# A nanobody against the strand and helices of a RelE family toxin

The surface covered by the nanobody combined an N-terminal β-strand with the helical face beside it, a mixture of hydrophobic side chains, polar groups and accessible backbone. It belongs to a RelE family toxin from a type II toxin-antitoxin system of Roseobacteraceae.

Target sequence: MKFEILFRSAAMKQFQALSKTDQRLVAAKIDKLGEDASPAGSKKLKGHDSLWRIRSGSLRVVYLQPDSEGRIFILKIGNRGRIYRNL

Starting nanobody: QVQLVESGGGLVQAGGSLRLSCAASGYTDNILRAGWFRQAPGKEREGVAAMNFLSDKTLYADSVKGRFTISRDKGKNTVYLQMDSLKPEDTATYYCAASNSLRRGGRYDHWGQGTQVTVSS

Folding the sequences together gives this model.
Amino acid sequence: MKFEILFRSAAMKQFQALSKTDQRLVAAKIDKLGEDASPAGSKKLKGHDSLWRIRSGSLRVVYLQPDSEGRIFILKIGNRGRIYRNL
Amino acid sequence: QVQLVESGGGLVQAGGSLRLSCAASGYTDNILRAGWFRQAPGKEREGVAAMNFLSDKTLYADSVKGRFTISRDKGKNTVYLQMDSLKPEDTATYYCAASNSLRRGGRYDHWGQGTQVTVSS
């Protein structure tokens, strides 16, 4: 595994609030970031250095590209319309 | 900080069972994995069981597969190791460990003090 994955507290709370089905699907997508920080279907967020997102159905996972120590921080998980507020 | 406290160790005859508990306190919200390790006198510490807290997937050492089960209670911040069909070679100090990151074979950031398990013939 290339990268270490960590959660900010807000992202962990958002993950825990998902249905069990969504948790399973989102967890699978996040695990793949450990192998490839820019997987197919990922997108860099304009106006933000190193901020990217991946999708799981209607949900988005906002994360930072790996830092110099190979760590990926998961920042937010939520629906499209809400997740980009307060970035 | 995170503190981990193991309990449930003791003396048991071969073929018996024990259940170990690992209670976590402090800043536990961002723990993403937990595991059990053991160390017998004169031997290196070895991984026994691990759990990914996002997917609930588990991993076991070959020597304990089918006999030991790792589980957790999210509401109590507690991780368990159910140990069935115990053998004398399972005798060791058992430690729980937790990490704030997902990484295969990665370091564990927090360690308990250990609890002794002794399996007699």

Residues are numbered sequentially along each chain, with no antibody numbering scheme. All structures and binding outcomes here were computed, and none was checked by experiment.

At the start, CDR1 lay against the toxin's Phe7, Ser9 and Met12, CDR2 against Phe7 and Phe15, and CDR3 along the strand from Glu4 to Leu6. Each candidate was built from the best design so far, the parent sequence, and compared with it.

## 1. R104K

With R104K, the predicted complex stayed about as stable as before. Arg104 in the binder's CDR3 only grazed the toxin's Met1, and lysine did the same while keeping the positive charge. The parent sequence retained arginine.

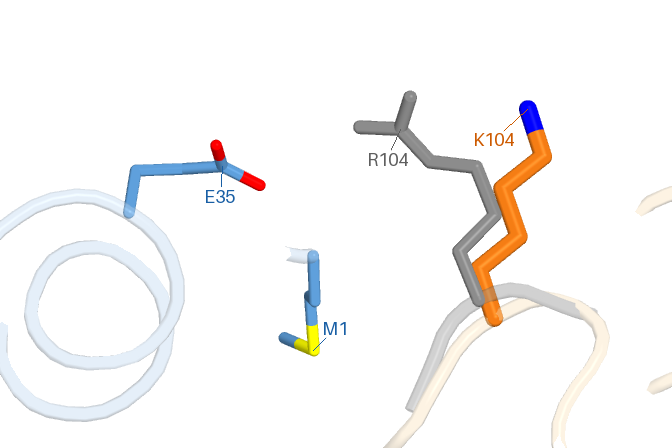
R104K near the target's Met1 and Glu35, with the old side chain gray, the new one orange and target residues blue. Dashes in these pictures mark polar contacts in a single prediction; only those that persist from model to model count as bonds in the text.

## 2. D29S/S101P

The D29S/S101P candidate's predicted binding fell far short of the parent sequence, and it had no reliable pose. In CDR1, Asp29 had only brushed the toxin's Met12 and Gln16, whereas Ser101 in CDR3 had hydrogen-bonded to Glu4 and packed against Glu4 and Leu6. Proline lacks a hydroxyl and constrains the backbone, making it the likelier culprit, though the mutations were not separated. Neither was kept.

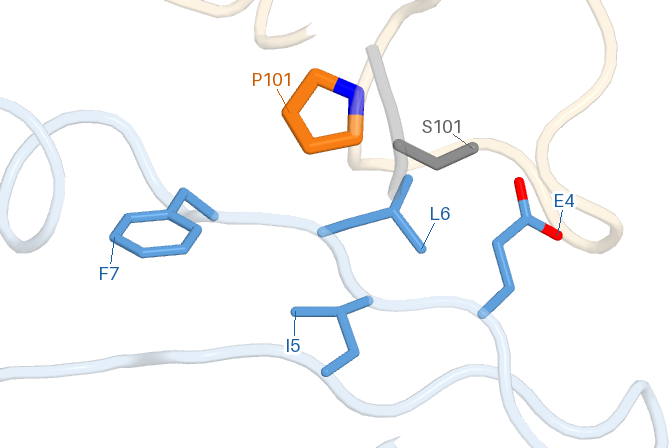
S101P laid onto the earlier design's pose, beside target residues Glu4 to Phe7.

## 3. L54I

When L54I was evaluated, it hurt predicted binding. The binder's Leu54, in CDR2, had rested on the toxin's Phe7 and Phe15, but the isoleucine candidate could not be placed with confidence. The two residues are isomers, so shape probably mattered more than hydrophobicity. Leucine stayed.

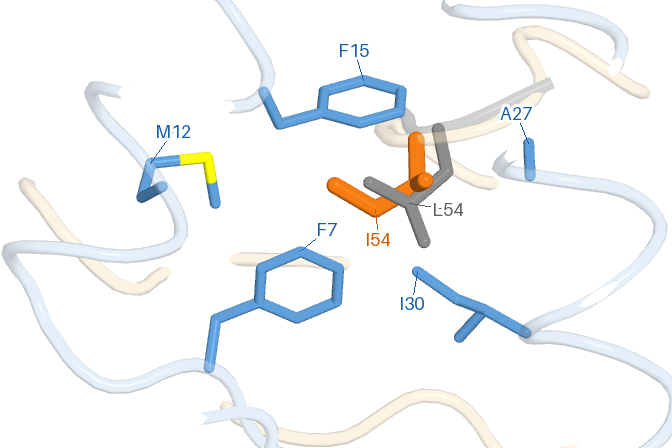
L54I among the target's Phe7, Met12, Phe15, Ala27 and Ile30.

## 4. N30L

I read N30L as a probable gain in predicted affinity. Asn30 in CDR1 had hydrogen-bonded to the toxin's Ser9, and leucine packed on Met12 instead. A surface hydrogen bond often earns little because water competes for it, so covering the methionine was plausibly the better bargain. This candidate became the parent sequence.

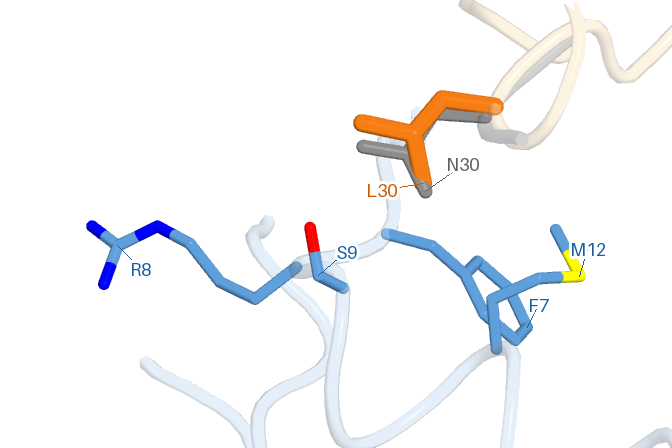
N30L beside the target's Phe7, Arg8, Ser9 and Met12.

## 5. R33A

Owing to R33A, the modelled complex strengthened. Neither arginine nor alanine at this CDR1 position touched the toxin consistently, but the neighbouring binder residue Leu32 gained packing on the toxin's Leu6. The effect looked indirect, perhaps because removing a long, charged side chain let the loop settle. R33A was carried forward with N30L.

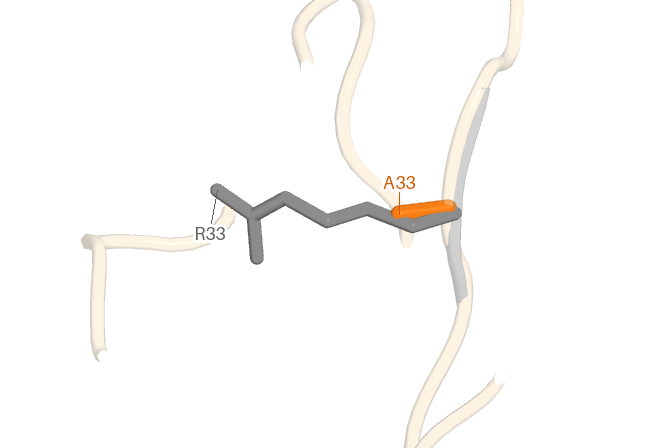
R33A, with no target residue close enough to be drawn.

## 6. L30G

The L30G candidate greatly underperformed the parent sequence in predicted binding. In that parent, the binder's Leu30 lay on both Phe7 and Met12 of the toxin. Glycine made no lasting contact, and the binder's Leu32 also lost its hold on Leu6. A new salt bridge from the binder's Arg107 to the toxin's Glu4 apparently could not replace that hydrophobic packing. Leu30 was retained.

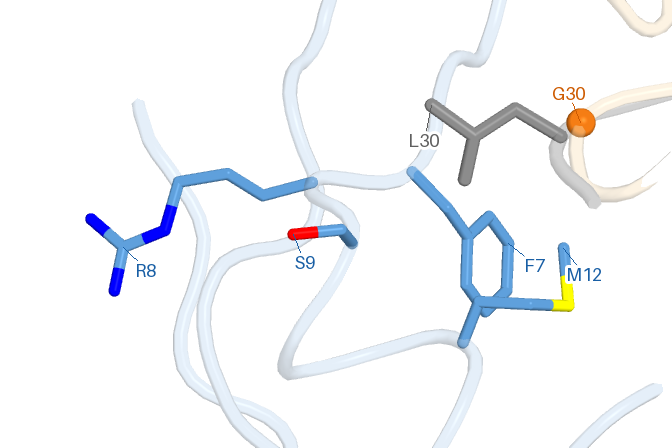
L30G next to the target's Phe7, Ser9 and Met12.

## 7. L102Y

Evaluation of L102Y showed severe harm to predicted binding. Leu102 in CDR3 had formed a backbone-to-backbone hydrogen bond with the toxin's Ile5, and with tyrosine no dependable pose emerged. That bond needs no particular side chain, but it does need the main chains close together, which a bulky ring may have prevented. The mutation was dropped.

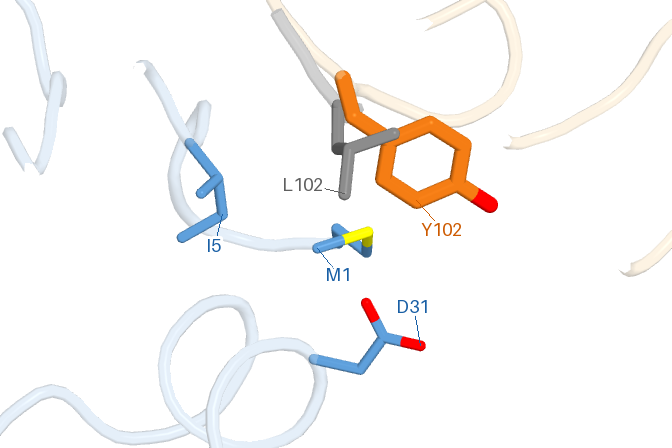
L102Y near the target's Met1, Ile5 and Asp31.

## 8. L32M/L54W

My reading of L32M/L54W was a large loss in expected affinity. Leu32 in CDR1 had packed on the toxin's Leu6, Phe7 and Met12, and Leu54 in CDR2 on Phe7 and Phe15. With both replaced, the model found no convincing arrangement. Methionine is more flexible and tryptophan much larger, so either could have upset the fit around Phe7. Both leucines stayed.

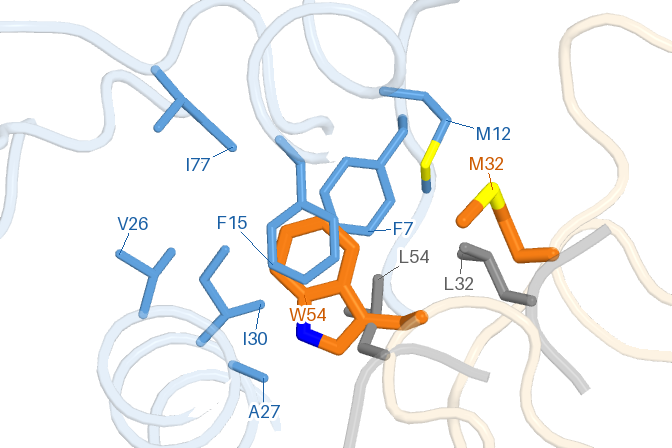
L32M/L54W against a target patch including Phe7, Met12, Phe15, Ala27 and Ile30.

## 9. L102V

With L102V, the predicted complex weakened. The binder's valine kept the backbone bond to the toxin's Ile5 and added packing against it, but contacts shifted elsewhere. The binder's Leu54 left the toxin's Phe15 for Ala27 and Asp31, and its Arg103 bonded to the Asp31 backbone. Meanwhile, binder residues Leu32 and Ser101 lost packing on the toxin's Met12 and Glu4, respectively. The trade appeared unfavourable, and valine was not adopted.

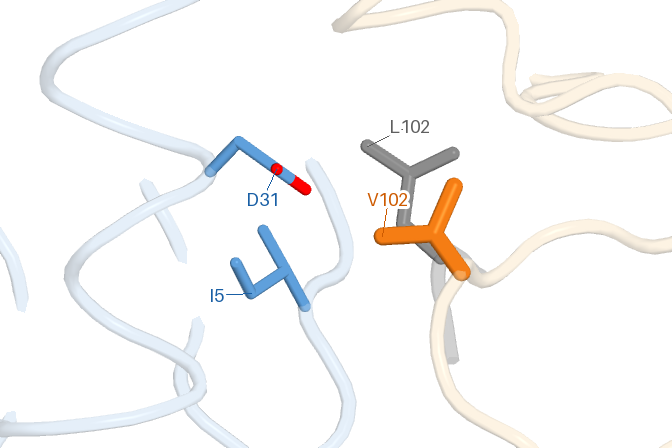
L102V beside the target's Ile5 and Asp31.

## 10. L30I

In predicted binding, the L30I candidate trailed the parent sequence. Where the binder's Leu30 had covered the toxin's Phe7 and Met12, isoleucine leaned on Ser9, although the binder's Leu54 picked up the toxin's Ala27 and Ile30. Branching nearer the backbone probably kept isoleucine from reaching the hydrophobic pair. The parent sequence stood.

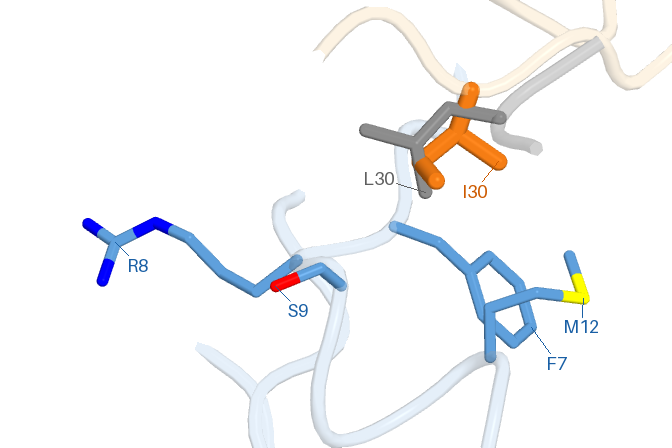
L30I alongside the target's Phe7, Arg8, Ser9 and Met12.

## 11. L54F

On evaluation, L54F sharply reduced predicted binding. An aromatic ring in CDR2 might seem a natural partner for the toxin's Phe7 and Phe15, on which leucine had packed, yet the candidate had no trustworthy pose. Taken with L54I, this suggested a site sensitive to both bulk and branching. Leu54 remained.

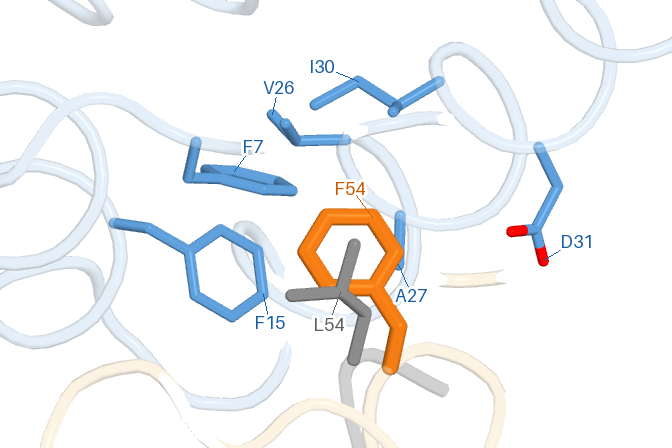
L54F amid the target's Phe7, Phe15, Val26, Ala27, Ile30 and Asp31.

## 12. R103L

For R103L, the prediction pointed to a loss in affinity. In the parent sequence, Arg103 of CDR3 packed on the toxin's Glu4 and formed a salt bridge with it. Leucine kept only the packing. That put a nonpolar group against a carboxylate, a plausible cost, though this candidate alone could not show whether the bridge itself mattered. The mutation was discarded.

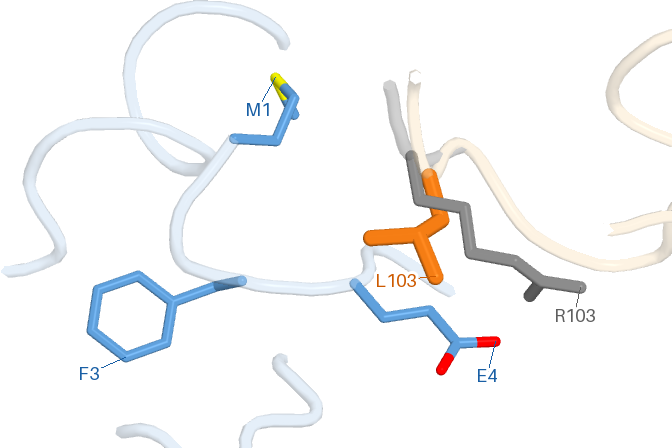
R103L by the target's Met1, Phe3 and Glu4.

## 13. L102I

L102I left the modelled complex weaker. The binder's isoleucine preserved the backbone bond to the toxin's Ile5 and added packing on Met1, so the contacts did not explain the decline. Like valine, it branches at the β-carbon, which may have suited this stretch of CDR3 poorly. Leucine was kept.

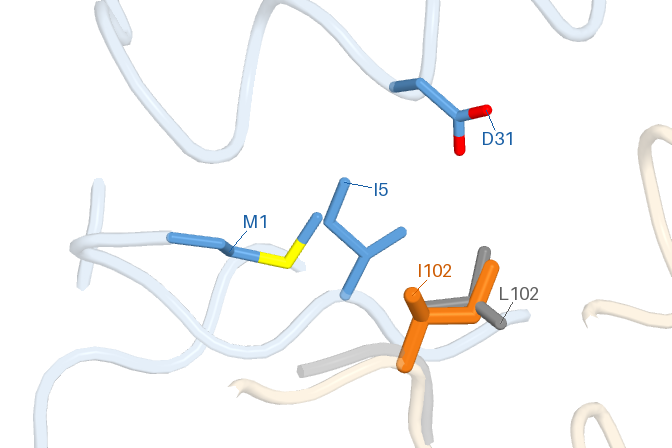
L102I with the target's Met1, Ile5 and Asp31.

## 14. N52Y

The N52Y candidate was predicted to bind far less well than the parent sequence. Asn52 in CDR2 had hydrogen-bonded to the toxin's Asp31, and the tyrosine version could not be docked with confidence. Tyrosine can also donate a hydrogen bond, but its hydroxyl sits much farther from the backbone and probably overshot the partner. Asparagine stayed.

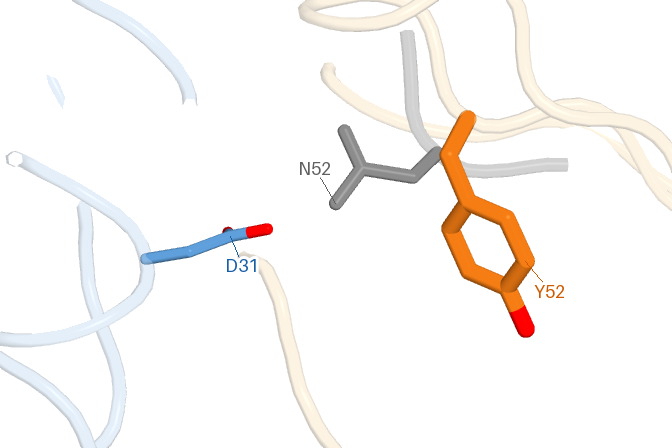
N52Y near the target's Asp31.

## 15. L102F

When L102F was assessed, predicted binding suffered badly. The binder's Leu102 had paired its backbone with the toxin's Ile5, whereas phenylalanine gave no credible pose. Because this repeated the tyrosine result without a hydroxyl, the ring itself was the likely problem. The parent sequence was unchanged.

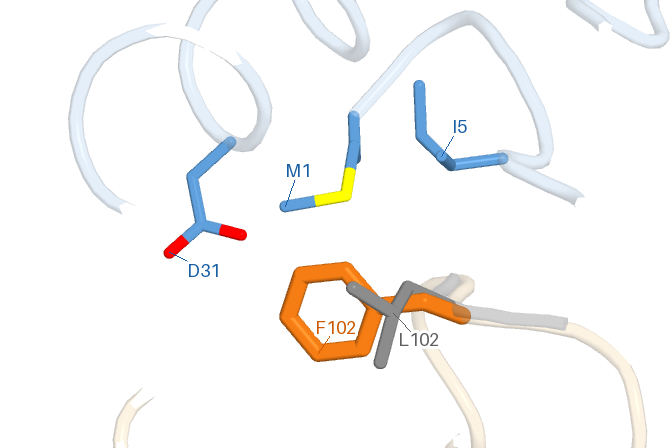
L102F close to the target's Met1, Ile5 and Asp31.

## 16. R104L

I took R104L to be a large loss in predicted affinity. In the current parent sequence, the binder's Arg104 packed on the toxin's Met1 and formed a salt bridge with Glu35. Leucine could not make that bridge, and the pose became uncertain. Since lysine had been tolerated in the starting design, a long, positively charged side chain seemed to be what counted. Arginine was retained.

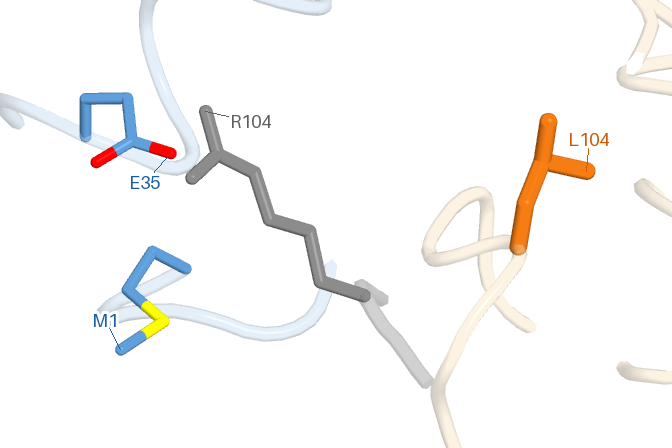
R104L laid onto the earlier design's pose, near the target's Met1 and Glu35.

## 17. R103G

With R103G, the complex was predicted to hold about as well as before. Glycine gave up the binder's packing and salt bridge with the toxin's Glu4 and only skimmed Met1 and Phe3, while the binder's Arg104 lost its packing on Met1. The bridge was therefore probably dispensable, and the earlier penalty more likely came from leucine's presence than from arginine's absence. The mutation was not carried forward.

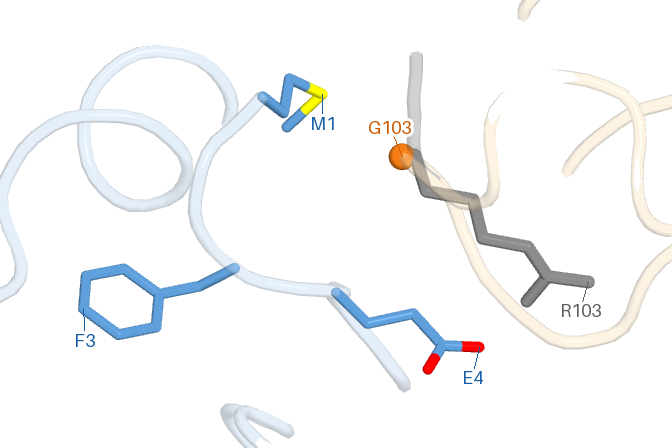
R103G beside the target's Met1, Phe3 and Glu4.

## 18. S55T/R103Y

The S55T/R103Y candidate far outperformed the parent sequence in predicted binding. In CDR2, Ser55 had scarcely reached the toxin's Ala27 and Asp31, while threonine, with its extra methyl group, packed on both. In CDR3, Tyr103 exchanged arginine's Glu4 contacts for packing on the toxin's Lys2, Ile5 and Asp31, plus a hydrogen bond to Asp31.

Elsewhere, the binder's Leu54 gained the toxin's Ala27 and Ile30, and its Leu102 packed on Ile5, although its Leu32 lost Met12 and its Arg104 lost Met1. The two loops seemed to close around Asp31, but neither mutation was tested alone, so the credit belonged to the pair. This became the parent sequence.

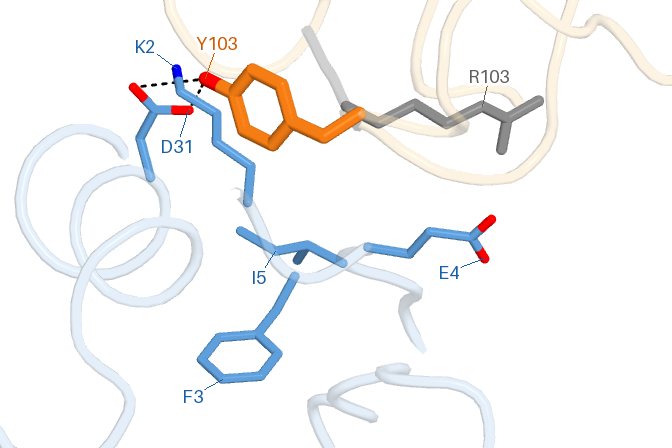
R103Y among the target's Lys2, Phe3, Glu4, Ile5 and Asp31.

## 19. L30F/S101T

Evaluated together, L30F/S101T greatly impaired predicted binding. In CDR1, Phe30 lay on the toxin's Ser9 instead of Phe7 and Met12, as isoleucine had. In CDR3, Thr101 kept serine's packing on the toxin's Leu6 but lost Glu4, and the binder's Leu32 lost Leu6. Both larger side chains may have fitted poorly, and the damage could not be assigned to either. Neither was kept.

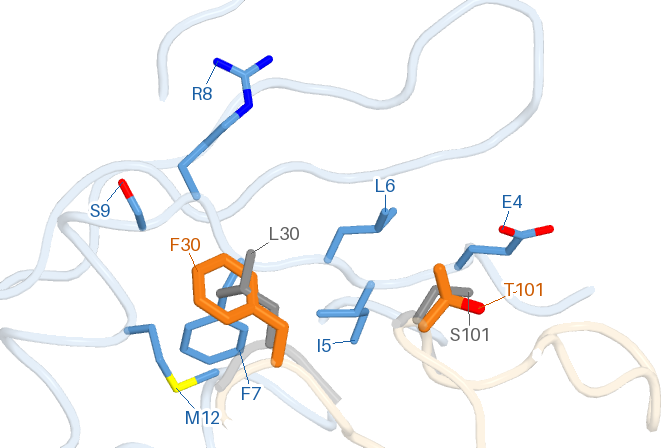
L30F/S101T along target residues Glu4 to Ser9 and Met12.

## What this target wants from a binder

The best design was candidate 18, which carried N30L/R33A/S55T/R103Y. Its modelled interface was confident, and it was predicted to bind far better than the starting nanobody.

Final sequence: QVQLVESGGGLVQAGGSLRLSCAASGYTDLILAAGWFRQAPGKEREGVAAMNFLTDKTLYADSVKGRFTISRDKGKNTVYLQMDSLKPEDTATYYCAASNSLYRGGRYDHWGQGTQVTVSS

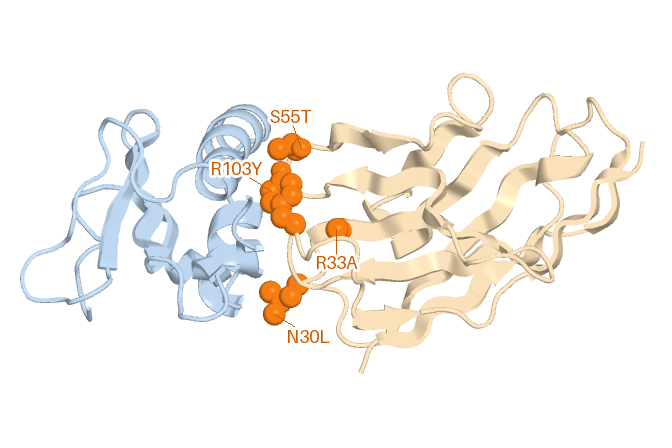
The whole final complex, with the target pale blue, the binder pale orange and side chains that differ from the start as orange spheres.

The predictions favoured leucines at binder positions 30, 32 and 54, gathered around the toxin's Phe7 and extending to Leu6, Met12, Phe15, Ala27 and Ile30. The evidence was clearest at 30 and 54, where even isoleucine fared worse. Just behind the interface, alanine was preferred to arginine at binder position 33.

Along the toxin's strand, they favoured a small serine at binder position 101, leucine at 102 with its backbone bonded to Ile5, and a long, basic residue at 104. Around the toxin's Asp31, they favoured the binder's compact hydrogen-bonding Asn52, together with the Thr55 and Tyr103 pair.

The changes to avoid, by these predictions, were aromatic rings at binder positions 52, 54 and 102, β-branching at 30, 54 and 102, glycine at 30, and leucine at 103 or 104. Across this surface, a side chain's shape appeared to matter more than added hydrophobic bulk.